The binder covers a patch of strands and loops on a DUF1203 domain-containing protein from Pseudonardiales-type origin, where an exposed leucine and proline lie among charged side chains. All structures and outcomes described for this Pseudonocardiales target are computed predictions, not experimental measurements.

The target sequence is MSFLIEAVPASYLDRIRSAGRDEAGNPLAPRIDEEGGTPLRCCLRESLPGERLLLIAYTPPGTAGAYAERGPLFVHAEDCPGYATVTEYPPGLAHRRQIVRAYDERGDMGEGALVEDGEQGAREIARLLAEPGVAIVHVRNVVAGCYNFCAHPA

The starting design, a 91-residue minibinder, is MSKEEKKKLKKFIKNYKELIRELKRAGEIPDDLMLKASNLIQKFNNVDSFSEDEIEEIKKEAFEIIEEMEEYLKKDERKKLRKKFDKFLKQ

The two are predicted to dock like this:
């Protein structure tokens, strides 16, 4: 099944940067990522050495009730053009092992799977979105479990 | 790969990262080139599994990325970084 990738929206981040606080009320505190390699949810690639980043609390789309959650993620501290190739699994994160996790139309958690790379990730996302009742698929980091991006039916 | 070869590759990666930082600071690098630079660093994370041919291909890719990024620098910045660029290419 065809899918559309959604990063954290640039317009949402513009509002966060303008407000100076994230959605949980935490003050924004830009930090330089000296080593790089941090997955950035604004543009869906890993940071380069020397980029300035923000750690913010974010509520991913498509979950509800007891399954709703808010968690940490990194984005560029400055304006970022975002992720434009919405029909492709992000090539900048395709090397990473990830958890894919389906949610239904009510926002309840469904089937999940471990994927070893972006090729397997794209196949698994397409498979899950083809299942009856599945509305969205989250892609999350393996060890920490933090949200990276989601996929919608095309 | 031997311990000595692995140590040399890690130094190459460190030098690449340092040069990327300088080029990013000194120029306005397009997003697609930033992605290429980031993706190359990811390839280095698998250093233990690299063949000699794979290492040479990755080094070639690194040189191409650095040369392309340099084209987005102003003449003054390019001149300031010439020594670092030349040193990197000798690896």
């Amino acid at each position: 099944m065809s899918f559309l990738i959604e990063a954290v929206p640039a317009s949402y981040l513009d509002r966060i940067r303008s407000a100076g606080r994230d959605e949980a009320g935490n003050p924004l505190a830009p930090r330089i990522d000296e080593e790089g390699g941090t997955p950035l949810r604004c543009c869906l690639r890993e940071s380069l050495p020397g980029e300035r980043l923000l750690l913010i609390a974010y509520t991913p789309p498509g979950t509800a009730g007891a399954y709703a959650e808010r968690g940490p993620l990194f984005v560029h501290a400055e304006d970022c053009p975002g992720y434009a190739t919405v029909t492709e699994y992000p090539p900048g994160l395709a090397h990473r092992r990830q958890i894919v996790r389906a949610y239904d139309e009510r926002g309840d958690m469904g089937e999940g799977a471990l994927v070893e790379d972006g090729e397997q990730g794209a196949r698994e996302i397409a498979r899950l979105l083809a299942e009856p009742g599945v509305a969205i698929v989250h892609v999350r980091n393996v060890v920490a479990g933090c949200y990276n991006f989601c996929a919608h039916p095309a | 790969m031997s311990k000595e070869e692995k140590k040399k590759l890690k130094k190459f990666i460190k030098n690449y990262k340092e040069l990327i930082r300088e080029l990013k600071r000194a120029g306005e690098i397009p997003d697609d080139l930033m992605l290429k630079a980031s993706n190359l660093i990811q390839k280095f994370n698998n250093v233990d599994s690299f063949s000699e041919d794979e290492i040479e291909e990755i080094k070639k890719e690194a040189f191409e990325i650095i040369e392309e990024m340099e084209e987005y620098l102003k003449k003054d910045e390019r001149k300031k970084l010439r020594k670092k660029f030349d040193k990197f290419l000798k690896q």

The binder's first two helices meet around target Leu48 and Pro49, and the second continues past Arg45 and Glu46 to His95. Each variant is made from and compared with the best design so far, called the reference.

Upon mutation of lysine 17 to valine and arginine 21 to leucine, the complex is predicted to form less readily. Both original first-helix residues rest against target Pro49, and Arg21 forms a salt bridge with target Glu34. The variant cannot be placed reliably, and neither mutation can be blamed alone.

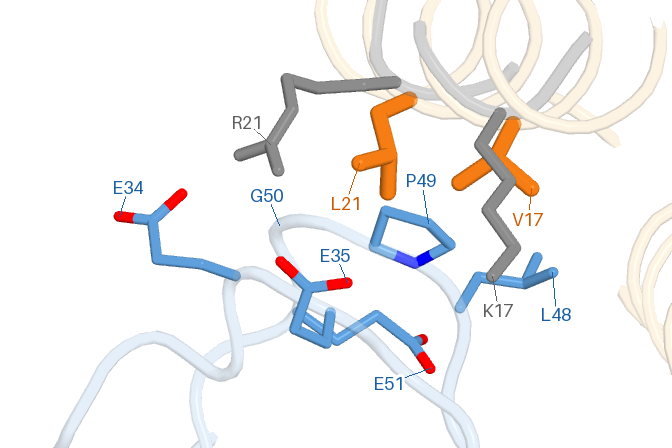
Lysine 17 to valine and arginine 21 to leucine on the reference pose, old side chains gray and new orange, with target Glu34 and Pro49 in blue. The close-ups each come from a single predicted structure, whose polar contacts are dashed; the text counts only contacts that most of the models share.

The serine 38 to lysine variant, set against the reference, has inferior predicted binding. Ser38, in the second helix, hydrogen bonds to the backbone of target Glu46 and lies against Leu48. The variant's binding mode is uncertain, but lysine is probably too long for this close approach.

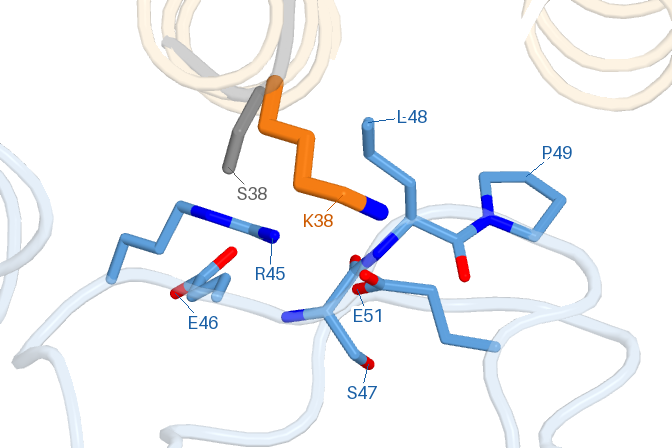
Serine 38 to lysine, overlaid on the reference pose beside target Glu46 and Leu48.

With leucine 35 changed to tryptophan, the binder is predicted to underperform the reference. Leu35 leans on target Arg45. No dependable arrangement emerges for the variant, so crowding by the indole ring is only a possible explanation.

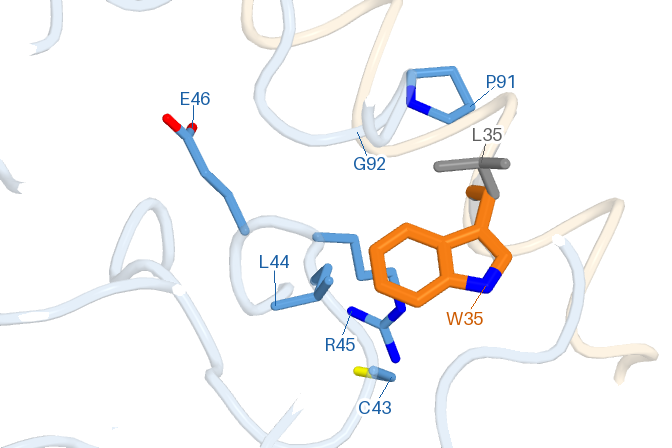
Leucine 35 to tryptophan, overlaid on the reference pose near target Arg45 and Pro91.

When glutamine 42 is mutated to glycine, the modelled complex is tighter, and the variant becomes the reference. Gln42 contacts target Glu46 and hydrogen bonds to His95 and the Gly92 backbone, whereas glycine only grazes this surface. Binder Asn39 gains a hydrogen bond to the backbone of target Pro91, while binder Met34 and Ala37 lose contacts. Removing the side chain may let the second helix settle differently.

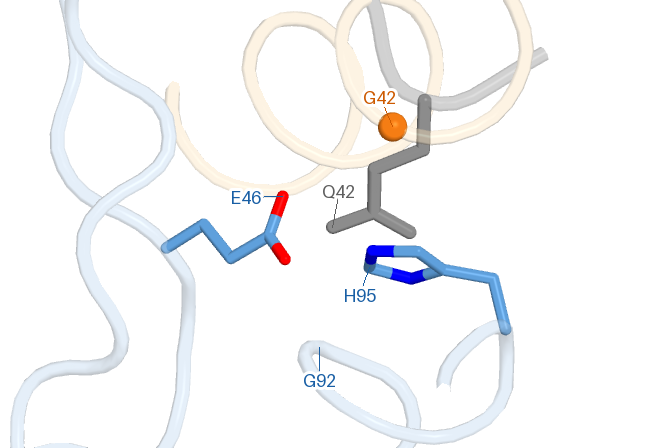
Glutamine 42 to glycine, with target Glu46, Gly92 and His95.

Against the reference, isoleucine 41 to leucine likely loses on predicted binding. Either second-helix side chain touches target Pro49, but binder Arg21 loses its salt bridge and binder Lys24 leaves target Glu51. The altered branching may shift the neighbouring helix.

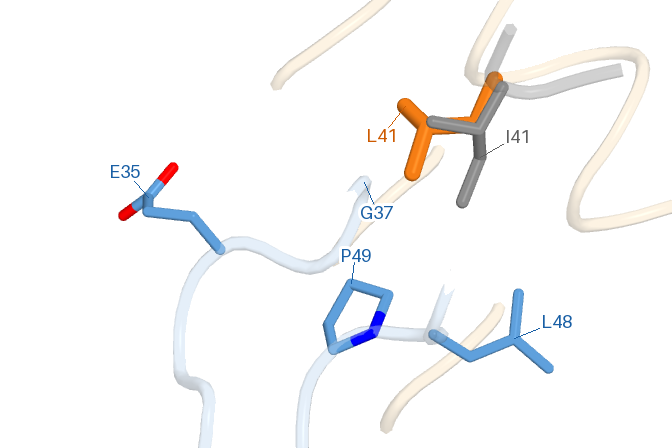
Isoleucine 41 to leucine, with target Leu48 and Pro49.

Mutating aspartate 31 to tryptophan brings a predicted gain in complex formation and is carried forward. The aspartate scarcely reaches target Pro81, whereas tryptophan extends from the second helix across target Cys43, Arg45, Cys80 and Pro81. Its broad ring plausibly buries surface that a short carboxylate leaves open.

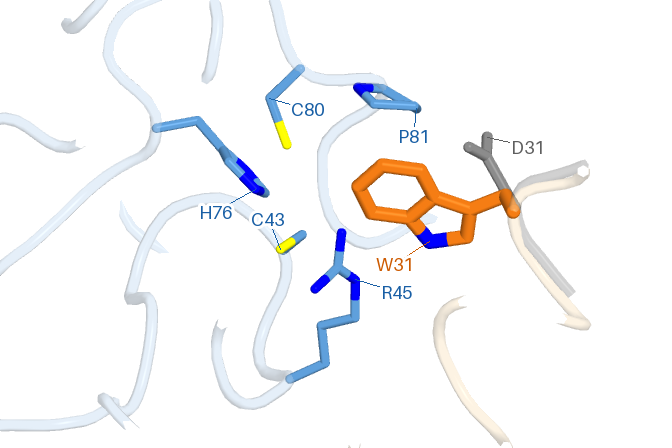
Aspartate 31 to tryptophan, with target Cys43, Arg45, Cys80 and Pro81.

Upon mutation of isoleucine 41 to valine, the complex is expected to form less readily. Valine keeps the contact with target Pro49 and adds Gly36, so the contacts do not explain the loss. Together with the leucine result, this suggests a preference for isoleucine's particular shape.

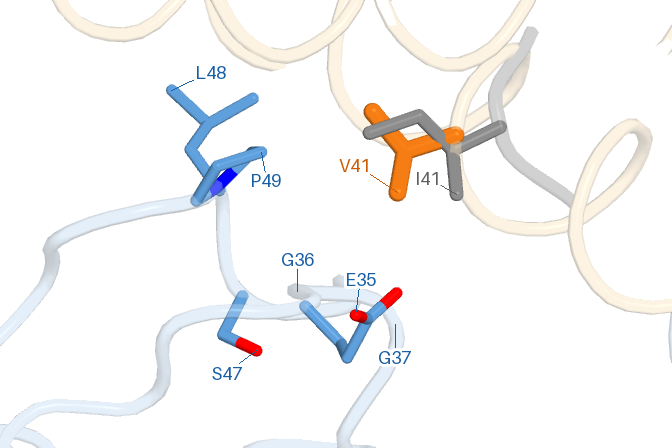
Isoleucine 41 to valine, with target Gly36 and Pro49.

Set against the reference, the arginine 21 to methionine variant shows inferior computed binding. Methionine still lies along target Pro49 and Gly50 but gives up arginine's salt bridge, backbone hydrogen bond and packing with Glu34. Nonpolar contact apparently cannot replace the guanidinium group.

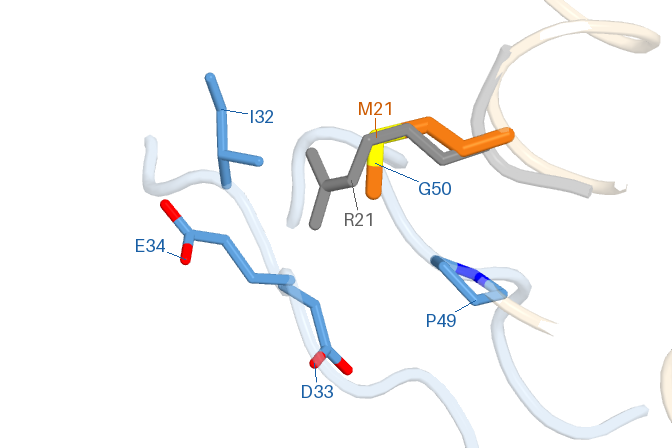
Arginine 21 to methionine, with target Glu34, Pro49 and Gly50.

With asparagine 39 changed to glutamine, the binder is predicted to fall far short of the reference. Both residues hydrogen bond to the backbone of target Pro91. The longer amide may fit awkwardly, but the contacts do not account for so large a loss.

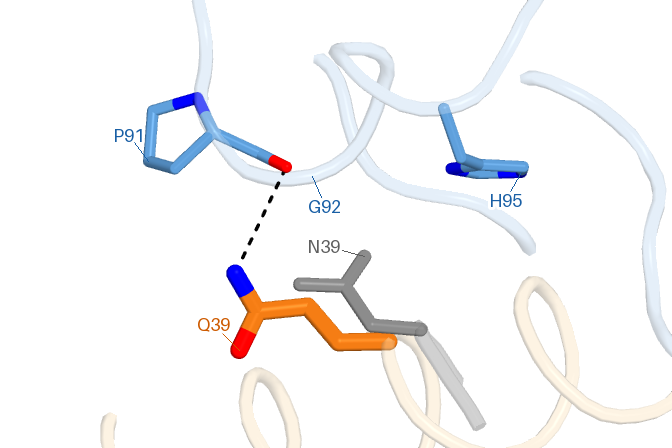
Asparagine 39 to glutamine, with target Pro91, Gly92 and His95.

When arginine 21 is mutated to asparagine, the modelled complex is weaker. Asparagine reaches target Pro49 but neither Glu34 nor Gly50, and binder Lys24 trades its contact with target Glu51 for a hydrogen bond to the Pro49 backbone. Position 21 again seems to benefit from length combined with positive charge.

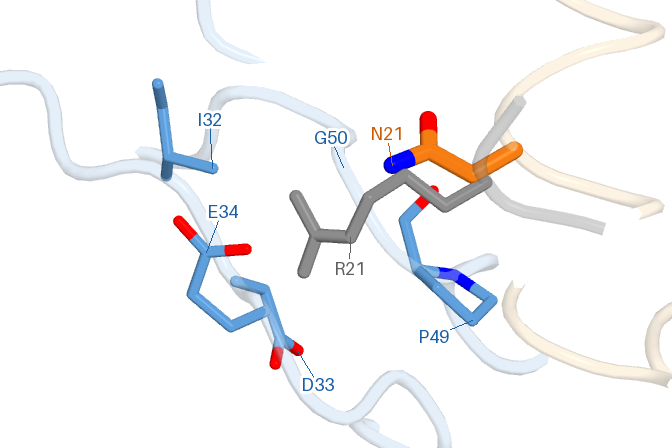
Arginine 21 to asparagine, with target Glu34, Pro49 and Gly50.

Against the reference, lysine 24 to valine together with asparagine 45 to lysine likely wins on predicted binding, and both are retained. Val24 keeps the first helix against target Leu48 and Glu51 and adds Gly50. Binder Lys45, replacing a residue with no stable partner, forms a salt bridge with target Glu46, although it approaches the similarly charged Arg96. Elsewhere in the binder, Met34 and Ala37 gain contacts, Lys17 and Trp31 shed some, and Asn39 loses its hydrogen bond. Either mutation, or both, could underlie the gain.

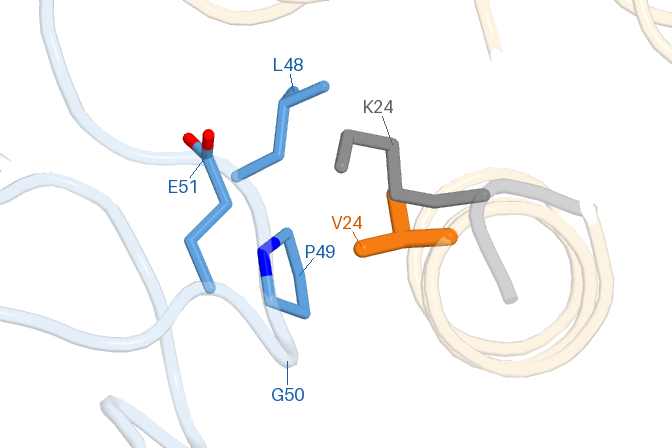
Lysine 24 to valine, with target Leu48, Gly50 and Glu51.

Mutating glycine 42 to tyrosine brings a predicted loss in complex formation. The ring rests on target His95, and binder Lys17 and Ile41 regain target Pro49, but binder Val24 loses Gly50. Since glycine outperforms both glutamine and tyrosine, bulk here may hinder the seating of the helix despite adding contact.

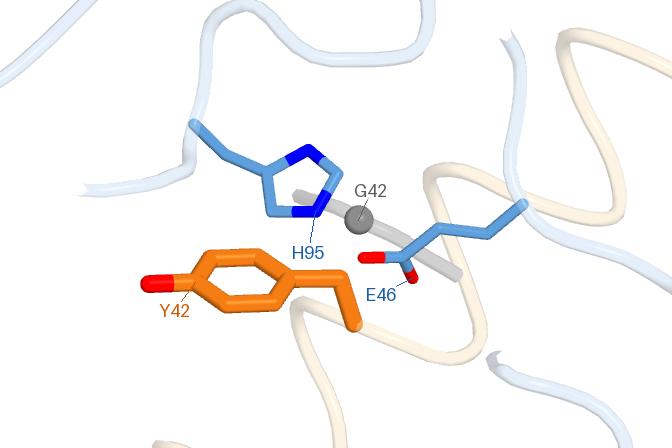
Glycine 42 to tyrosine, with target Glu46 and His95.

Upon mutation of asparagine 39 to leucine, the complex is predicted to form more readily, giving a new reference. Asn39 by now only brushes target Pro91 and Gly92, whereas leucine sits against the Pro91 ring. A nonpolar side chain probably suits this proline better than either amide.

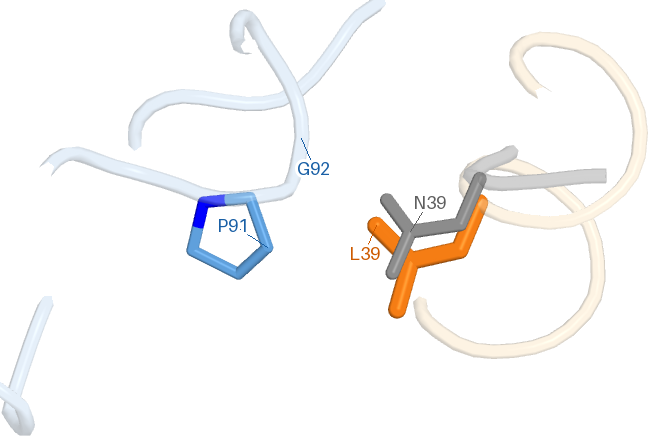
Asparagine 39 to leucine, with target Pro91 and Gly92.

The variant combining valine 24 to leucine with leucine 35 to glutamine is about level with the reference in predicted binding, and is not adopted. Leu24 keeps target Leu48 but loses Gly50 and Glu51, while Gln35 lies against target Arg45 as leucine does. Both mutations may be tolerated, or their effects may cancel.

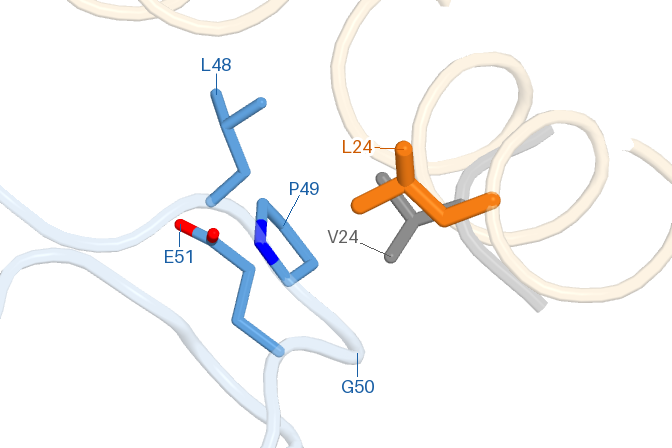
Valine 24 to leucine, with target Leu48, Gly50 and Glu51.

With lysine 17 to glutamate and lysine 45 to proline in place, the binder is expected to underperform the reference. Position 17 hardly meets target Pro49 in either form. Binder Lys45 now rests on target His95, a contact that proline largely forfeits, while binder Arg25 gains a salt bridge with target Glu34. Proline may disturb the helix, and glutamate may be unwelcome near an acidic surface, but these effects are not separated.

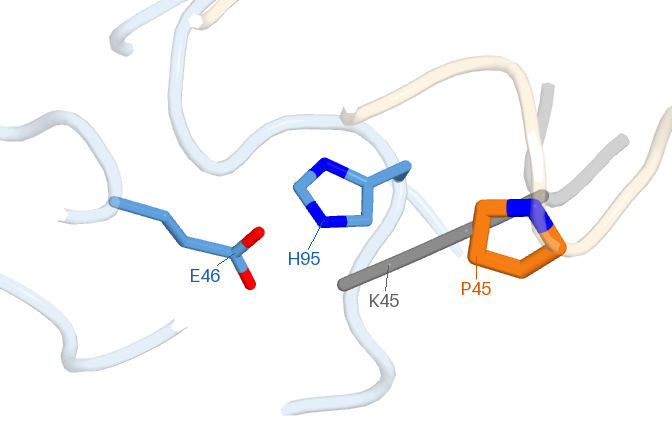
Lysine 45 to proline, with target Glu46 and His95.

When leucine 9 is mutated to alanine, predicted binding is essentially unchanged, and the reference stands. Neither residue at this first-helix position makes lasting contact with the target, consistent with a neutral result.

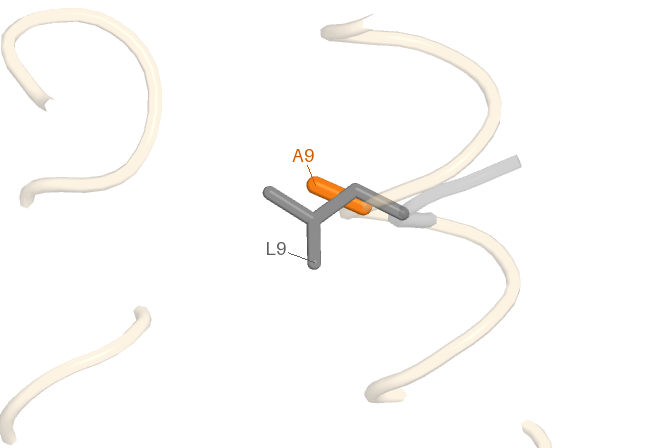
Leucine 9 to alanine, with no target residue near enough to be drawn.

Against the reference, tryptophan 31 to serine with methionine 34 to leucine likely loses on predicted binding. Trp31 now covers target His76, Cys80 and Pro81, whereas serine merely skims Pro81. Leu34 keeps target Leu48 but lacks methionine's reach to Glu51, and binder Leu39 shifts from target Pro91 to Gly92. The earlier gain from tryptophan suggests that losing the ring contributes, although this variant does not isolate it.

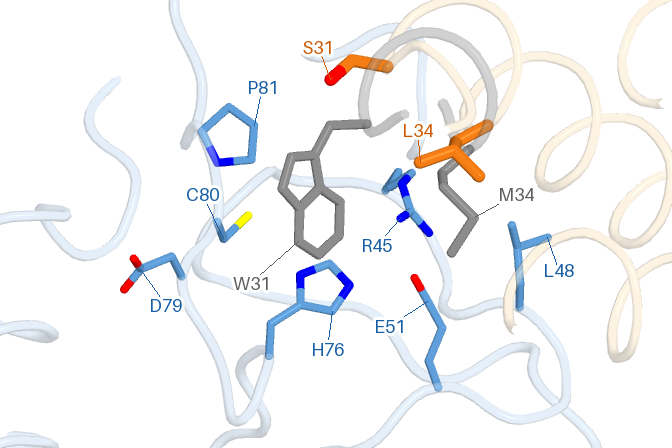
Tryptophan 31 to serine and methionine 34 to leucine, with target Leu48, Glu51, His76, Cys80 and Pro81.

The best design therefore carries Val24, Trp31, Leu39, Gly42 and Lys45. It is predicted to bind far better than the starting design, with a confidently modelled interface.

Its sequence is MSKEEKKKLKKFIKNYKELIRELVRAGEIPWDLMLKASLLIGKFKNVDSFSEDEIEEIKKEAFEIIEEMEEYLKKDERKKLRKKFDKFLKQ

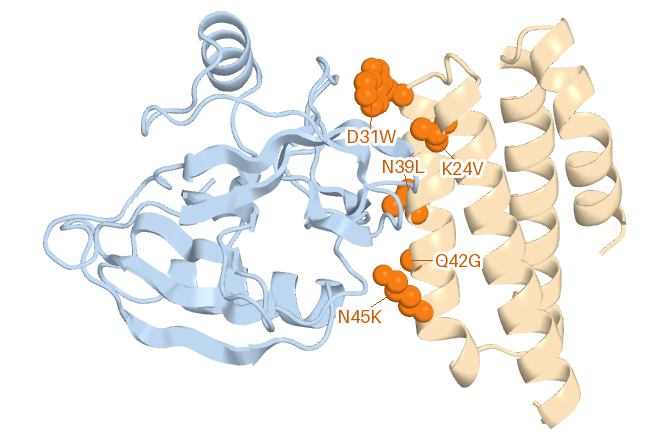
The whole final complex, with the target pale blue, the binder pale orange and side chains that differ from the start as orange spheres.

For this target, the predictions favor a binder that surrounds target Leu48 with mostly nonpolar side chains, here Ile20, Val24, Met34 and Ala37, while a small Ser38 hydrogen bonds to the backbone of target Glu46. Beyond this centre, they favor tryptophan at binder position 31 against target His76, Cys80 and Pro81, leucine at 39 against target Pro91, and glycine at 42. Leu35 covers target Arg45, and Lys45, supported only jointly with Val24, meets target His95. Arginine at 21 and isoleucine at 41 are preferred to every replacement tried, although the final model retains neither the arginine's salt bridge nor a steady isoleucine contact. The predictions disfavor uncharged replacements at 21, tryptophan at 35, lysine at 38, bulk at 42 and, most strongly, glutamine at 39.